# Reshaping a nanobody against an Mss4-like protein

The target is an Mss4-like protein from the yeast family Lipomycetaceae. Its binding site combines a hydrophobic patch, built from a helix and a strand, with a polar, lysine-bearing flank.

Target sequence: MAPKQQYAELATPPKEGERNVHKICCPYNNCSSIILSPGMGVLRKRIQIPRSFTDREKHEKEQATSEANNVEKELFWVLGDPFDFDNLGFSKSSSAGVKYLACADCDRGPLGYHDSNFVAEDGGKEFLLSANLVLYQ

Starting nanobody: EVQLVESGGGLVQAGGSLRLFCAASGFTVSTANIAWLRQAPGKRREWVALIFRDGYKEYAKSVKDRFTISRDNAKNTVSLQMNSLKPEDTAIYFCAKFDPGRRGSPVSWGQGTQVTVSS

This is the structural model for those sequences.
Amino acid sequence: MAPKQQYAELATPPKEGERNVHKICCPYNNCSSIILSPGMGVLRKRIQIPRSFTDREKHEKEQATSEANNVEKELFWVLGDPFDFDNLGFSKSSSAGVKYLACADCDRGPLGYHDSNFVAEDGGKEFLLSANLVLYQ
Amino acid sequence: EVQLVESGGGLVQAGGSLRLFCAASGFTVSTANIAWLRQAPGKRREWVALIFRDGYKEYAKSVKDRFTISRDNAKNTVSLQMNSLKPEDTAIYFCAKFDPGRRGSPVSWGQGTQVTVSS
Repeated sequence: MAPKQQYAELATPPKEGERNVHKICCPYNNCSSIILSPGMGVLRKRIQIPRSFTDREKHEKEQATSEANNVEKELFWVLGDPFDFDNLGFSKSSSAGVKYLACADCDRGPLGYHDSNFVAEDGGKEFLLSANLVLYQ
Repeated sequence: EVQLVESGGGLVQAGGSLRLFCAASGFTVSTANIAWLRQAPGKRREWVALIFRDGYKEYAKSVKDRFTISRDNAKNTVSLQMNSLKPEDTAIYFCAKFDPGRRGSPVSWGQGTQVTVSS
């Protein structure tokens, strides 16, 4: 079997707008879970994952501060149908309506997020798997 | 053994209402993320409504403001109230448990219940 690689280790890293050509796998030790099969996601830039559980509680109080210029984006595999993931778990929602994605087999994360307040241009919802937090095979 | 059994389907006039029920056994609905999906003839199965274990709800664009998903923990059931029905809502409706440890599909789902909306 080919070894699992990080996004930065790929010889030809996917670019925004491309579908995943690799299987996307759980990054955690002793887990062999496949999170997403080839071809199911589209790579897009979106706002980065909120950092930690503790930051989540502080995040609500600090969101009143307008720091739009400091909002960083990163690459995510975007899906509109959560049933297109092979193995996907969800955290509890924050008060801001954000759920973290996790591996359904080992229950570890975060691997991405779902924002219930976000609506795509076509009116659909988005489930975002971080390109940098997962492994490729 | 996890089982889900759908009921409440039938024939209804456009503009009418139906309530679907999903009876669960082998697990407690409050510990799971439960979804309603539907499949019309010749089309892919699509999600309709989700209720997460923490009570948060999501709806597909096509049914938002017309359908309501609910959970009854005492009866171990999930229901789907469908109002303002349209012929486009005609499909077999399935409930499914979609957490964790499963590849590409919910852990289990029932055989479905037919909803037919006549114009």

Numbering runs sequentially along each chain rather than by an antibody scheme. All structures and outcomes here are computational predictions, with no experiment behind them.

At the start, binder Ala35, Leu37, Leu50 and Phe98 gather around target Phe83, while binder Phe52 and Phe98 meet target Phe90. On the flank, Asp54 and Glu58 of the binder's CDR2 form salt bridges with target Lys99 and Lys125, respectively.

## 1. F52W/Y56V

The outcome of F52W/Y56V is a large predicted gain in binding. In CDR2, Trp52 keeps the phenylalanine's contacts with target Phe90 and Lys99 and also reaches Phe127. Val56 gives up the tyrosine's hydrogen bond to target Ser116, while binder Asp54 gains one to target Ser93. The broader indole plausibly covers this surface better, though neither swap is tested alone. This becomes the working design.

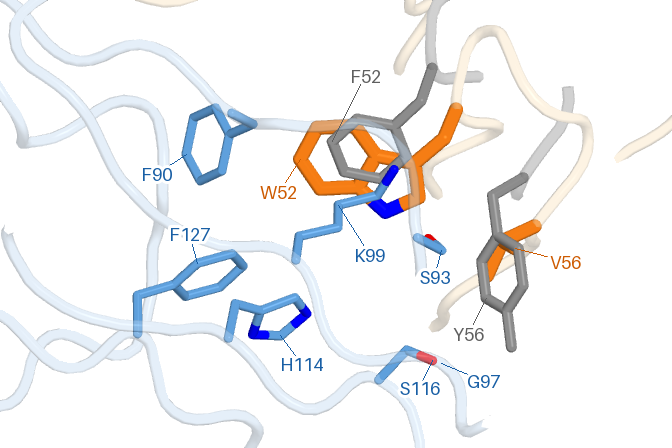
F52W/Y56V near target Phe90, Lys99, Ser116 and Phe127, with old side chains gray, new ones orange and target residues blue. Here and below, any dashes link polar atoms that lie close in one sampled model; the text counts only contacts that most of the models share.

## 2. E58S/F98M

Set against the working design, E58S/F98M is far inferior in modelled binding. Binder Glu58 hydrogen-bonds to target His114 and pairs with Lys125, whereas serine only grazes His114. In CDR3, Met98 keeps target Phe83 but loses Phe90. The binder also shifts, breaking a salt bridge between its Arg44 and target Asp84. Either swap could be responsible, and both are dropped.

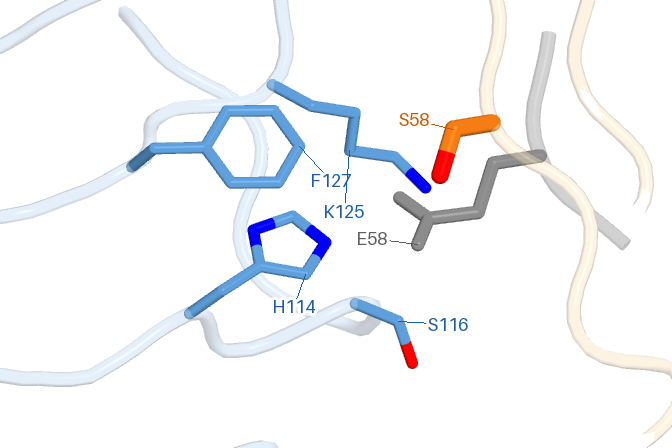
E58S beside target His114, Ser116 and Lys125.

## 3. E58D/P100F/R103K

E58D/P100F/R103K is predicted to leave the nanobody binding about as tightly. Although shorter, Asp58 retains the links to target His114 and Lys125 in a shifted pose. In CDR3, Pro100 rests on target Gly89 and Phe90, while Phe100 spreads over Pro82, Phe83, Leu88 and Phe90. Lys103 loses the arginine's faint contacts. The extra packing brings no net benefit, so the working design stands.

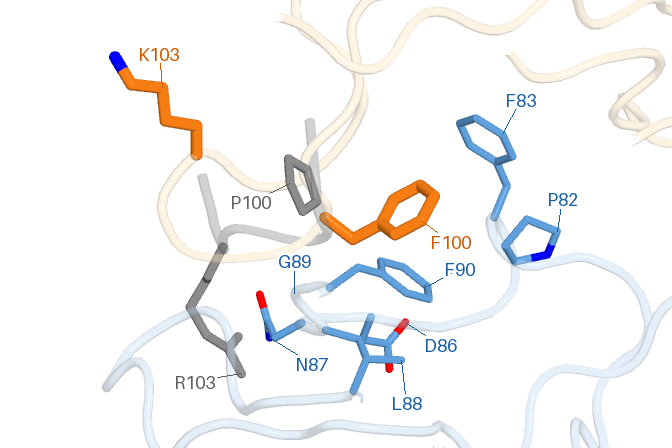
P100F/R103K with target Pro82, Phe83, Leu88 and Phe90.

## 4. W52L/D54Q/R103F

The short version for W52L/D54Q/R103F: much worse predicted binding. No reliable complex emerges, so we can reason only from what is removed. Leucine offers target Phe90 and Phe127 less surface than tryptophan, and glutamine lacks the charge that pairs with target Lys99. Binder Arg103, which only brushes target Asn87 and Asp105, has less to lose.

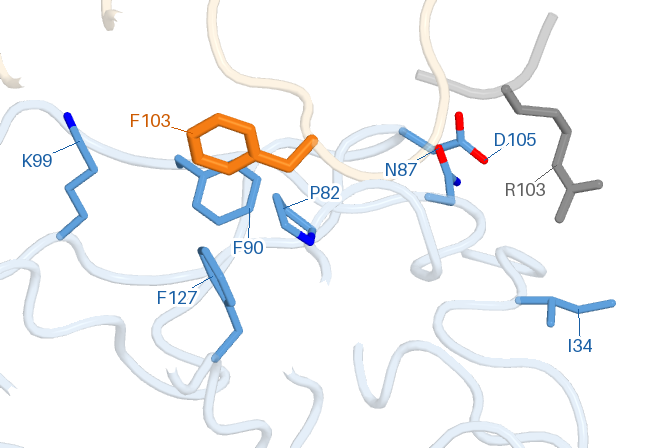
R103F overlaid on the working design's pose, with target Asn87 and Asp105.

## 5. D54Q/R103S

Once D54Q/R103S is in the sequence, affinity is expected to be far lower. Even with Trp52 intact, the binder cannot be placed with confidence. Its Asp54 normally hydrogen-bonds to target Ser93 and pairs with Lys99, an arrangement that a longer, neutral amide probably fits poorly. The swap at 103 may also contribute.

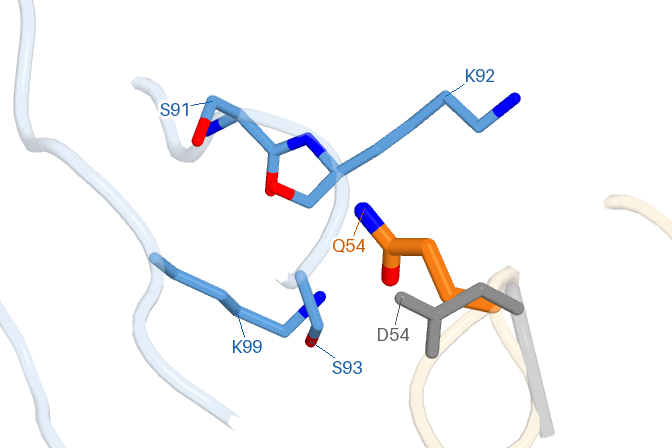
D54Q superposed on the earlier pose, near target Ser93 and Lys99.

## 6. E58Y/P100Y/R103T

The computed outcome of E58Y/P100Y/R103T is a heavy loss of binding. A bulky neutral ring replaces the acid facing target Lys125, and another replaces the proline against target Gly89 and Phe90. Losing the salt bridge is a reasonable suspect, but without a dependable pose the two CDR3 swaps cannot be cleared.

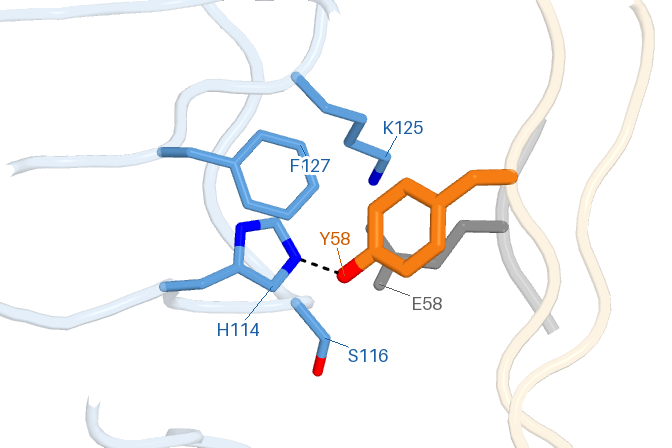
E58Y with target His114, Lys125 and Phe127.

## 7. W52F/V56Y/F98R

Compared with the working design, W52F/V56Y/F98R has far poorer predicted binding, and its placement is uncertain. Two swaps simply restore the starting CDR2, making this the starting nanobody with Arg98. That puts a charge where binder Phe98 lies against target Phe83 and Phe90, and burying it there is probably costly.

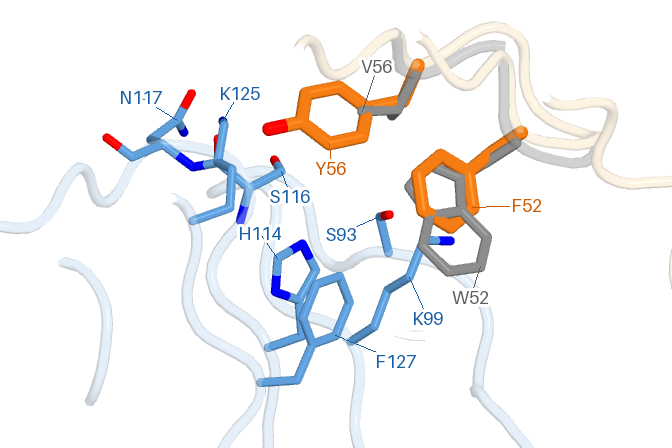
W52F/V56Y laid over the working design's pose, near target Lys99, Ser116 and Phe127.

## 8. E58L/R103Y

E58L/R103Y is expected to leave the nanobody binding much less tightly. The candidate has no well-defined pose, but leucine can supply neither the glutamate's hydrogen bond to target His114 nor its salt bridge to Lys125. Since binder Arg103 makes only glancing contacts, the missing acid seems the likelier cause.

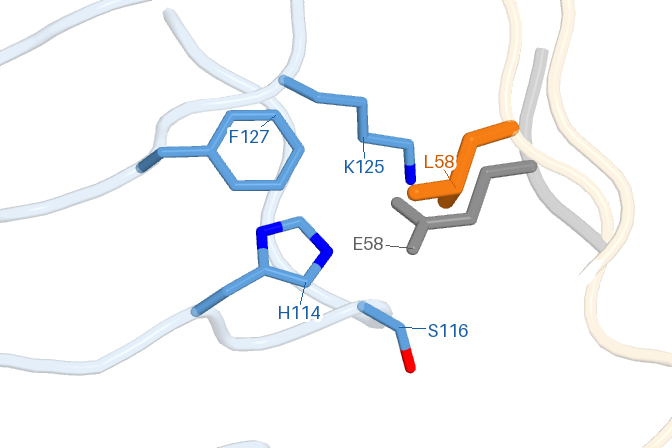
E58L among target His114, Ser116 and Lys125.

## 9. E58L/P100V

In short, E58L/P100V gives much worse modelled binding, again without a trustworthy complex. This time binder Arg103 stays, and valine replaces the proline beside target Gly89 and Phe90. Leu58 has now fared badly with two different partners, which strengthens the inference that a hydrocarbon does not suit target His114 and Lys125.

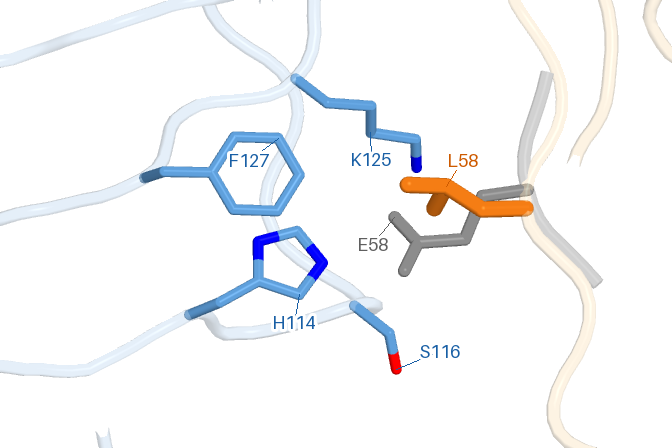
E58L with target His114, Lys125 and Phe127.

## 10. E58T/G101V

With E58T/G101V in place, predicted affinity is far lower. Binder Gly101 only skims target Ala104, whereas Val101 lies against Phe83 and Phe90 and makes a backbone hydrogen bond with Leu88. Its CDR3 neighbours gain polar contacts too. Thr58, however, merely touches target Lys125, without the salt bridge or the bond to His114. The new contacts apparently cannot make up for those.

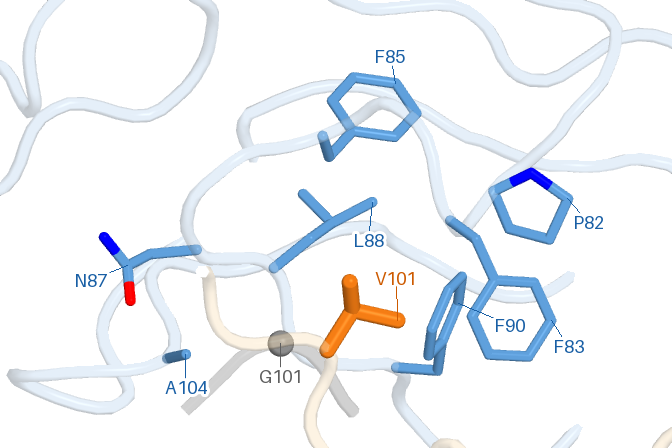
G101V near target Phe83, Leu88, Phe90 and Ala104.

## 11. E58N/P100L/R103W

The result of E58N/P100L/R103W is a large predicted loss of binding. Asparagine is about the size of the aspartate tolerated at 58 in candidate 3, so the contrast suggests that charge matters opposite target Lys125. The comparison is imperfect, because CDR3 also acquires two hydrophobic side chains and no pose is firm enough to inspect.

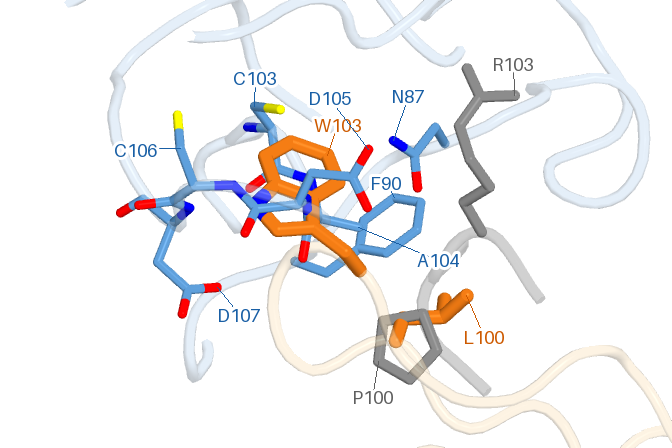
P100L/R103W overlaid on the earlier pose, with target Asn87, Phe90 and Asp105.

## 12. W52L/F98R

Beside the working design, W52L/F98R is far inferior in computed binding. It removes both binder aromatics that touch target Phe90, shrinking one to leucine and making the other a cation next to target Phe83. No convincing complex forms, plausibly because the hydrophobic patch is left poorly covered.

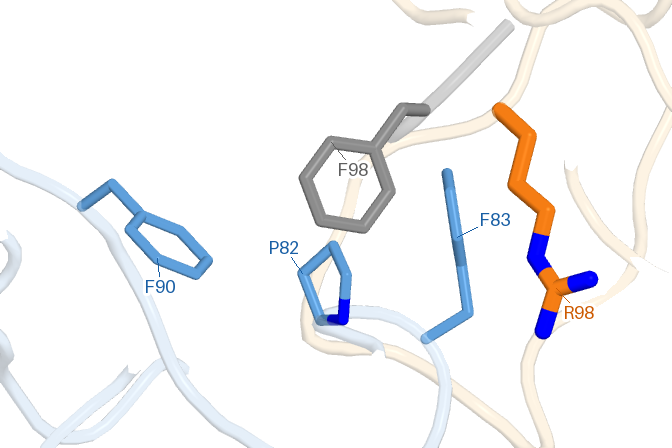
F98R with target Pro82, Phe83 and Phe90.

## 13. K57I/V107T

K57I/V107T is predicted to leave the nanobody binding more tightly. Neither lysine nor isoleucine at CDR2 position 57 makes a lasting contact with the target. In CDR3, Thr107 gives up the valine's light touch on target Phe83, and Pro100 eases away from target Gly89. The contacts do not explain the gain. Both swaps join F52W/Y56V in the working design.

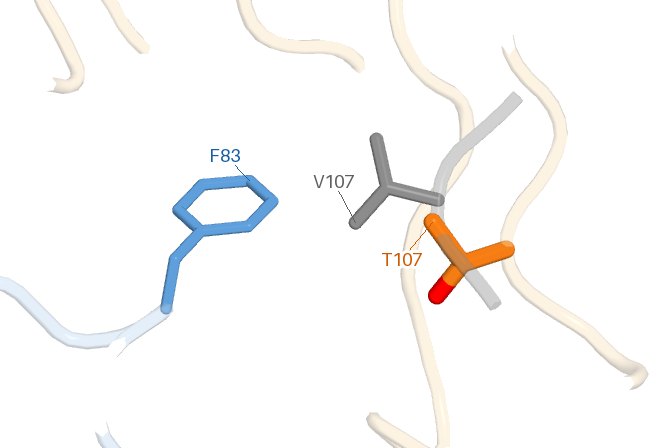
V107T and target Phe83.

## 14. L50E/G101L/R102N

The short version for L50E/G101L/R102N: far weaker expected binding, with no settled pose. Binder Leu50 borders target Pro82 and Phe83, an unwelcoming place for a carboxylate. In CDR3, the candidate loses a flexible glycine and the arginine that rests on target Ala104. Any of the three swaps could be to blame.

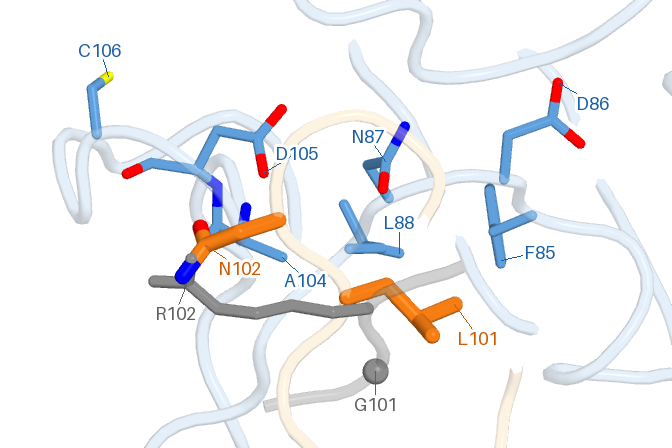
G101L/R102N superposed on the working design's pose, near target Asn87, Leu88 and Ala104.

## 15. W52E/R103S

Once W52E/R103S is introduced, modelled affinity is much lower and the pose becomes unreliable. Glutamate might in principle pair with target Lys99, but it cannot replace the indole's flat face against Phe90. Serine may cost something too, since in the current working design Arg103 forms a salt bridge with target Asp86.

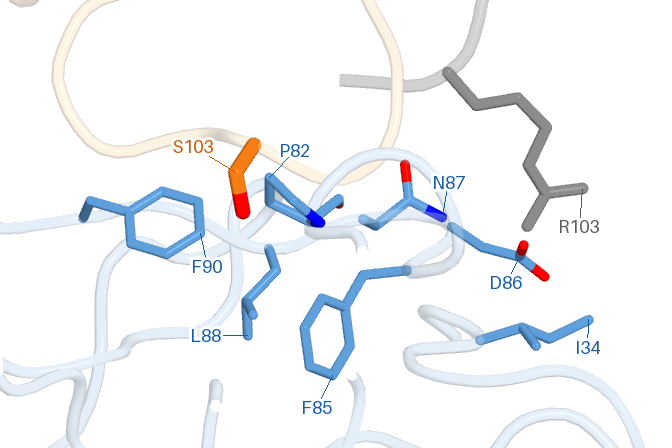
R103S laid over the earlier pose, with target Asp86 and Asn87.

## 16. D54T/P100L

The predicted outcome of D54T/P100L is a steep loss of binding, with no secure placement. Binder Pro100 now makes only marginal contacts, while Asp54 still engages target Ser93 and Lys99. Threonine, like glutamine before it, removes the charge, which points to a need for the acid without excluding an effect of Leu100.

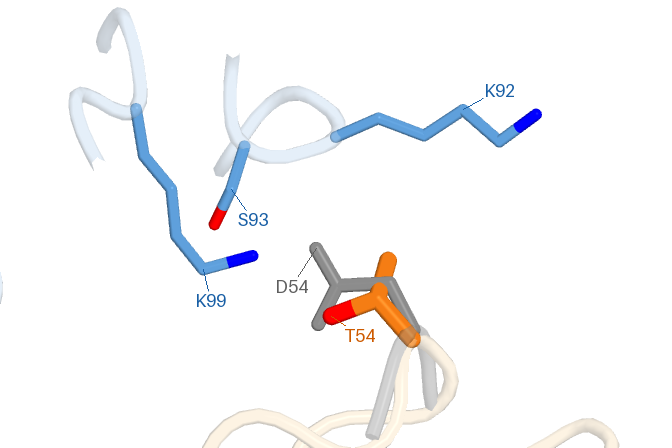
D54T overlaid on the working design's pose, beside target Lys92, Ser93 and Lys99.

## 17. W52F/T107V

Set against the working design, W52F/T107V is inferior in predicted binding. Both swaps restore starting residues. Phe52 touches target Phe90 and Lys99 just as Trp52 does, neither residue at 107 holds a contact, and framework Trp47 loses its packing against target Lys125. A preference for the larger ring would agree with candidate 1, but the contacts say little and Thr107 may matter as well.

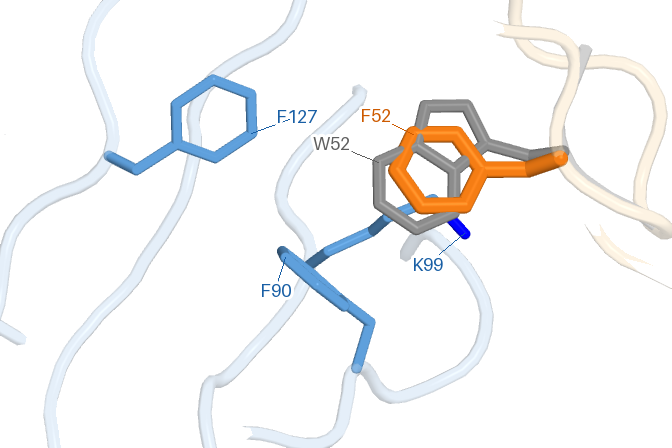
W52F with target Phe90, Lys99 and Phe127.

## 18. R53D/F98A/P100F

R53D/F98A/P100F is expected to leave the nanobody binding more tightly. Where binder Arg53 has no stable partner, Asp53 forms a salt bridge with target Lys92. Ala98 still touches target Phe83, and Phe100 replaces the proline's slight contacts with packing across Pro82, Phe83 and Phe90. Trimming 98 may make room for the ring at 100, which brings no net gain in candidate 3, though the new charge pair could equally be responsible. All three swaps are kept.

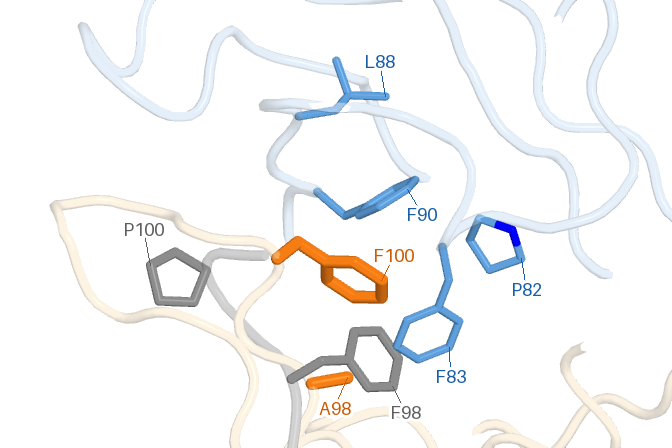
F98A/P100F near target Pro82, Phe83 and Phe90, with the previous binder laid onto the new pose.

## The resulting design

The best design overall is candidate 18, which carries F52W/R53D/Y56V/K57I/F98A/P100F/V107T and is predicted to bind far better than the start, with a confidently modelled interface.

Final sequence: EVQLVESGGGLVQAGGSLRLFCAASGFTVSTANIAWLRQAPGKRREWVALIWDDGVIEYAKSVKDRFTISRDNAKNTVSLQMNSLKPEDTAIYFCAKADFGRRGSPTSWGQGTQVTVSS

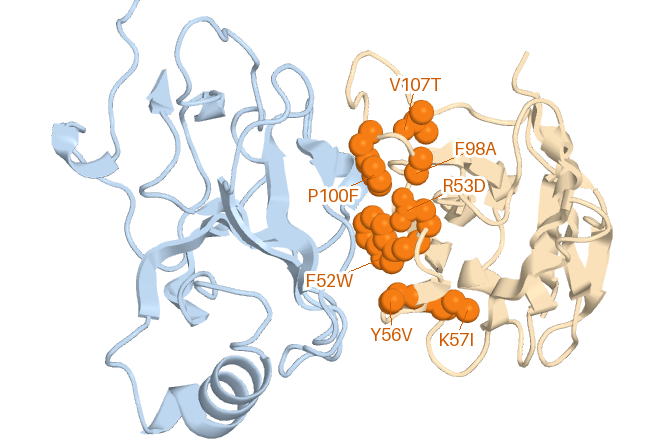
The whole final complex, with the target pale blue, the binder pale orange and side chains that differ from the start as orange spheres.

## What this target wants

The predictions favor acids in CDR2 facing the target's lysines: binder Asp53 with Lys92, Asp54 with Lys99 and Glu58 with Lys125. The evidence is strongest at 54 and 58, which also hydrogen-bond to target Ser93 and His114. Every candidate that neutralizes either fares far worse, whereas aspartate at 58 appears tolerable. Because swaps always come in groups, these preferences remain inferences.

Over the target's hydrophobic patch, the models favor aromatic rings: binder Trp52 against Phe90 and Phe127, and binder Phe100 against Pro82, Phe83 and Phe90. Position 98 can be as small as alanine when 100 supplies the ring. Binder Ala35, Leu37, Trp47 and Trp109 complete the enclosure of target Phe83. Around the edge, binder Arg44 pairs with target Asp84, Lys61 with Asp122, and Arg102 and Arg103 with Asp107. Binder Val56, Ile57 and Thr107 accompany gains without a clear contact role.

The predictions argue against removing the acids at 54 and 58, shrinking Trp52, or putting a charge at 50 or 98 beside target Phe83. They favor adding CDR3 packing only while the CDR2 salt bridges stay intact.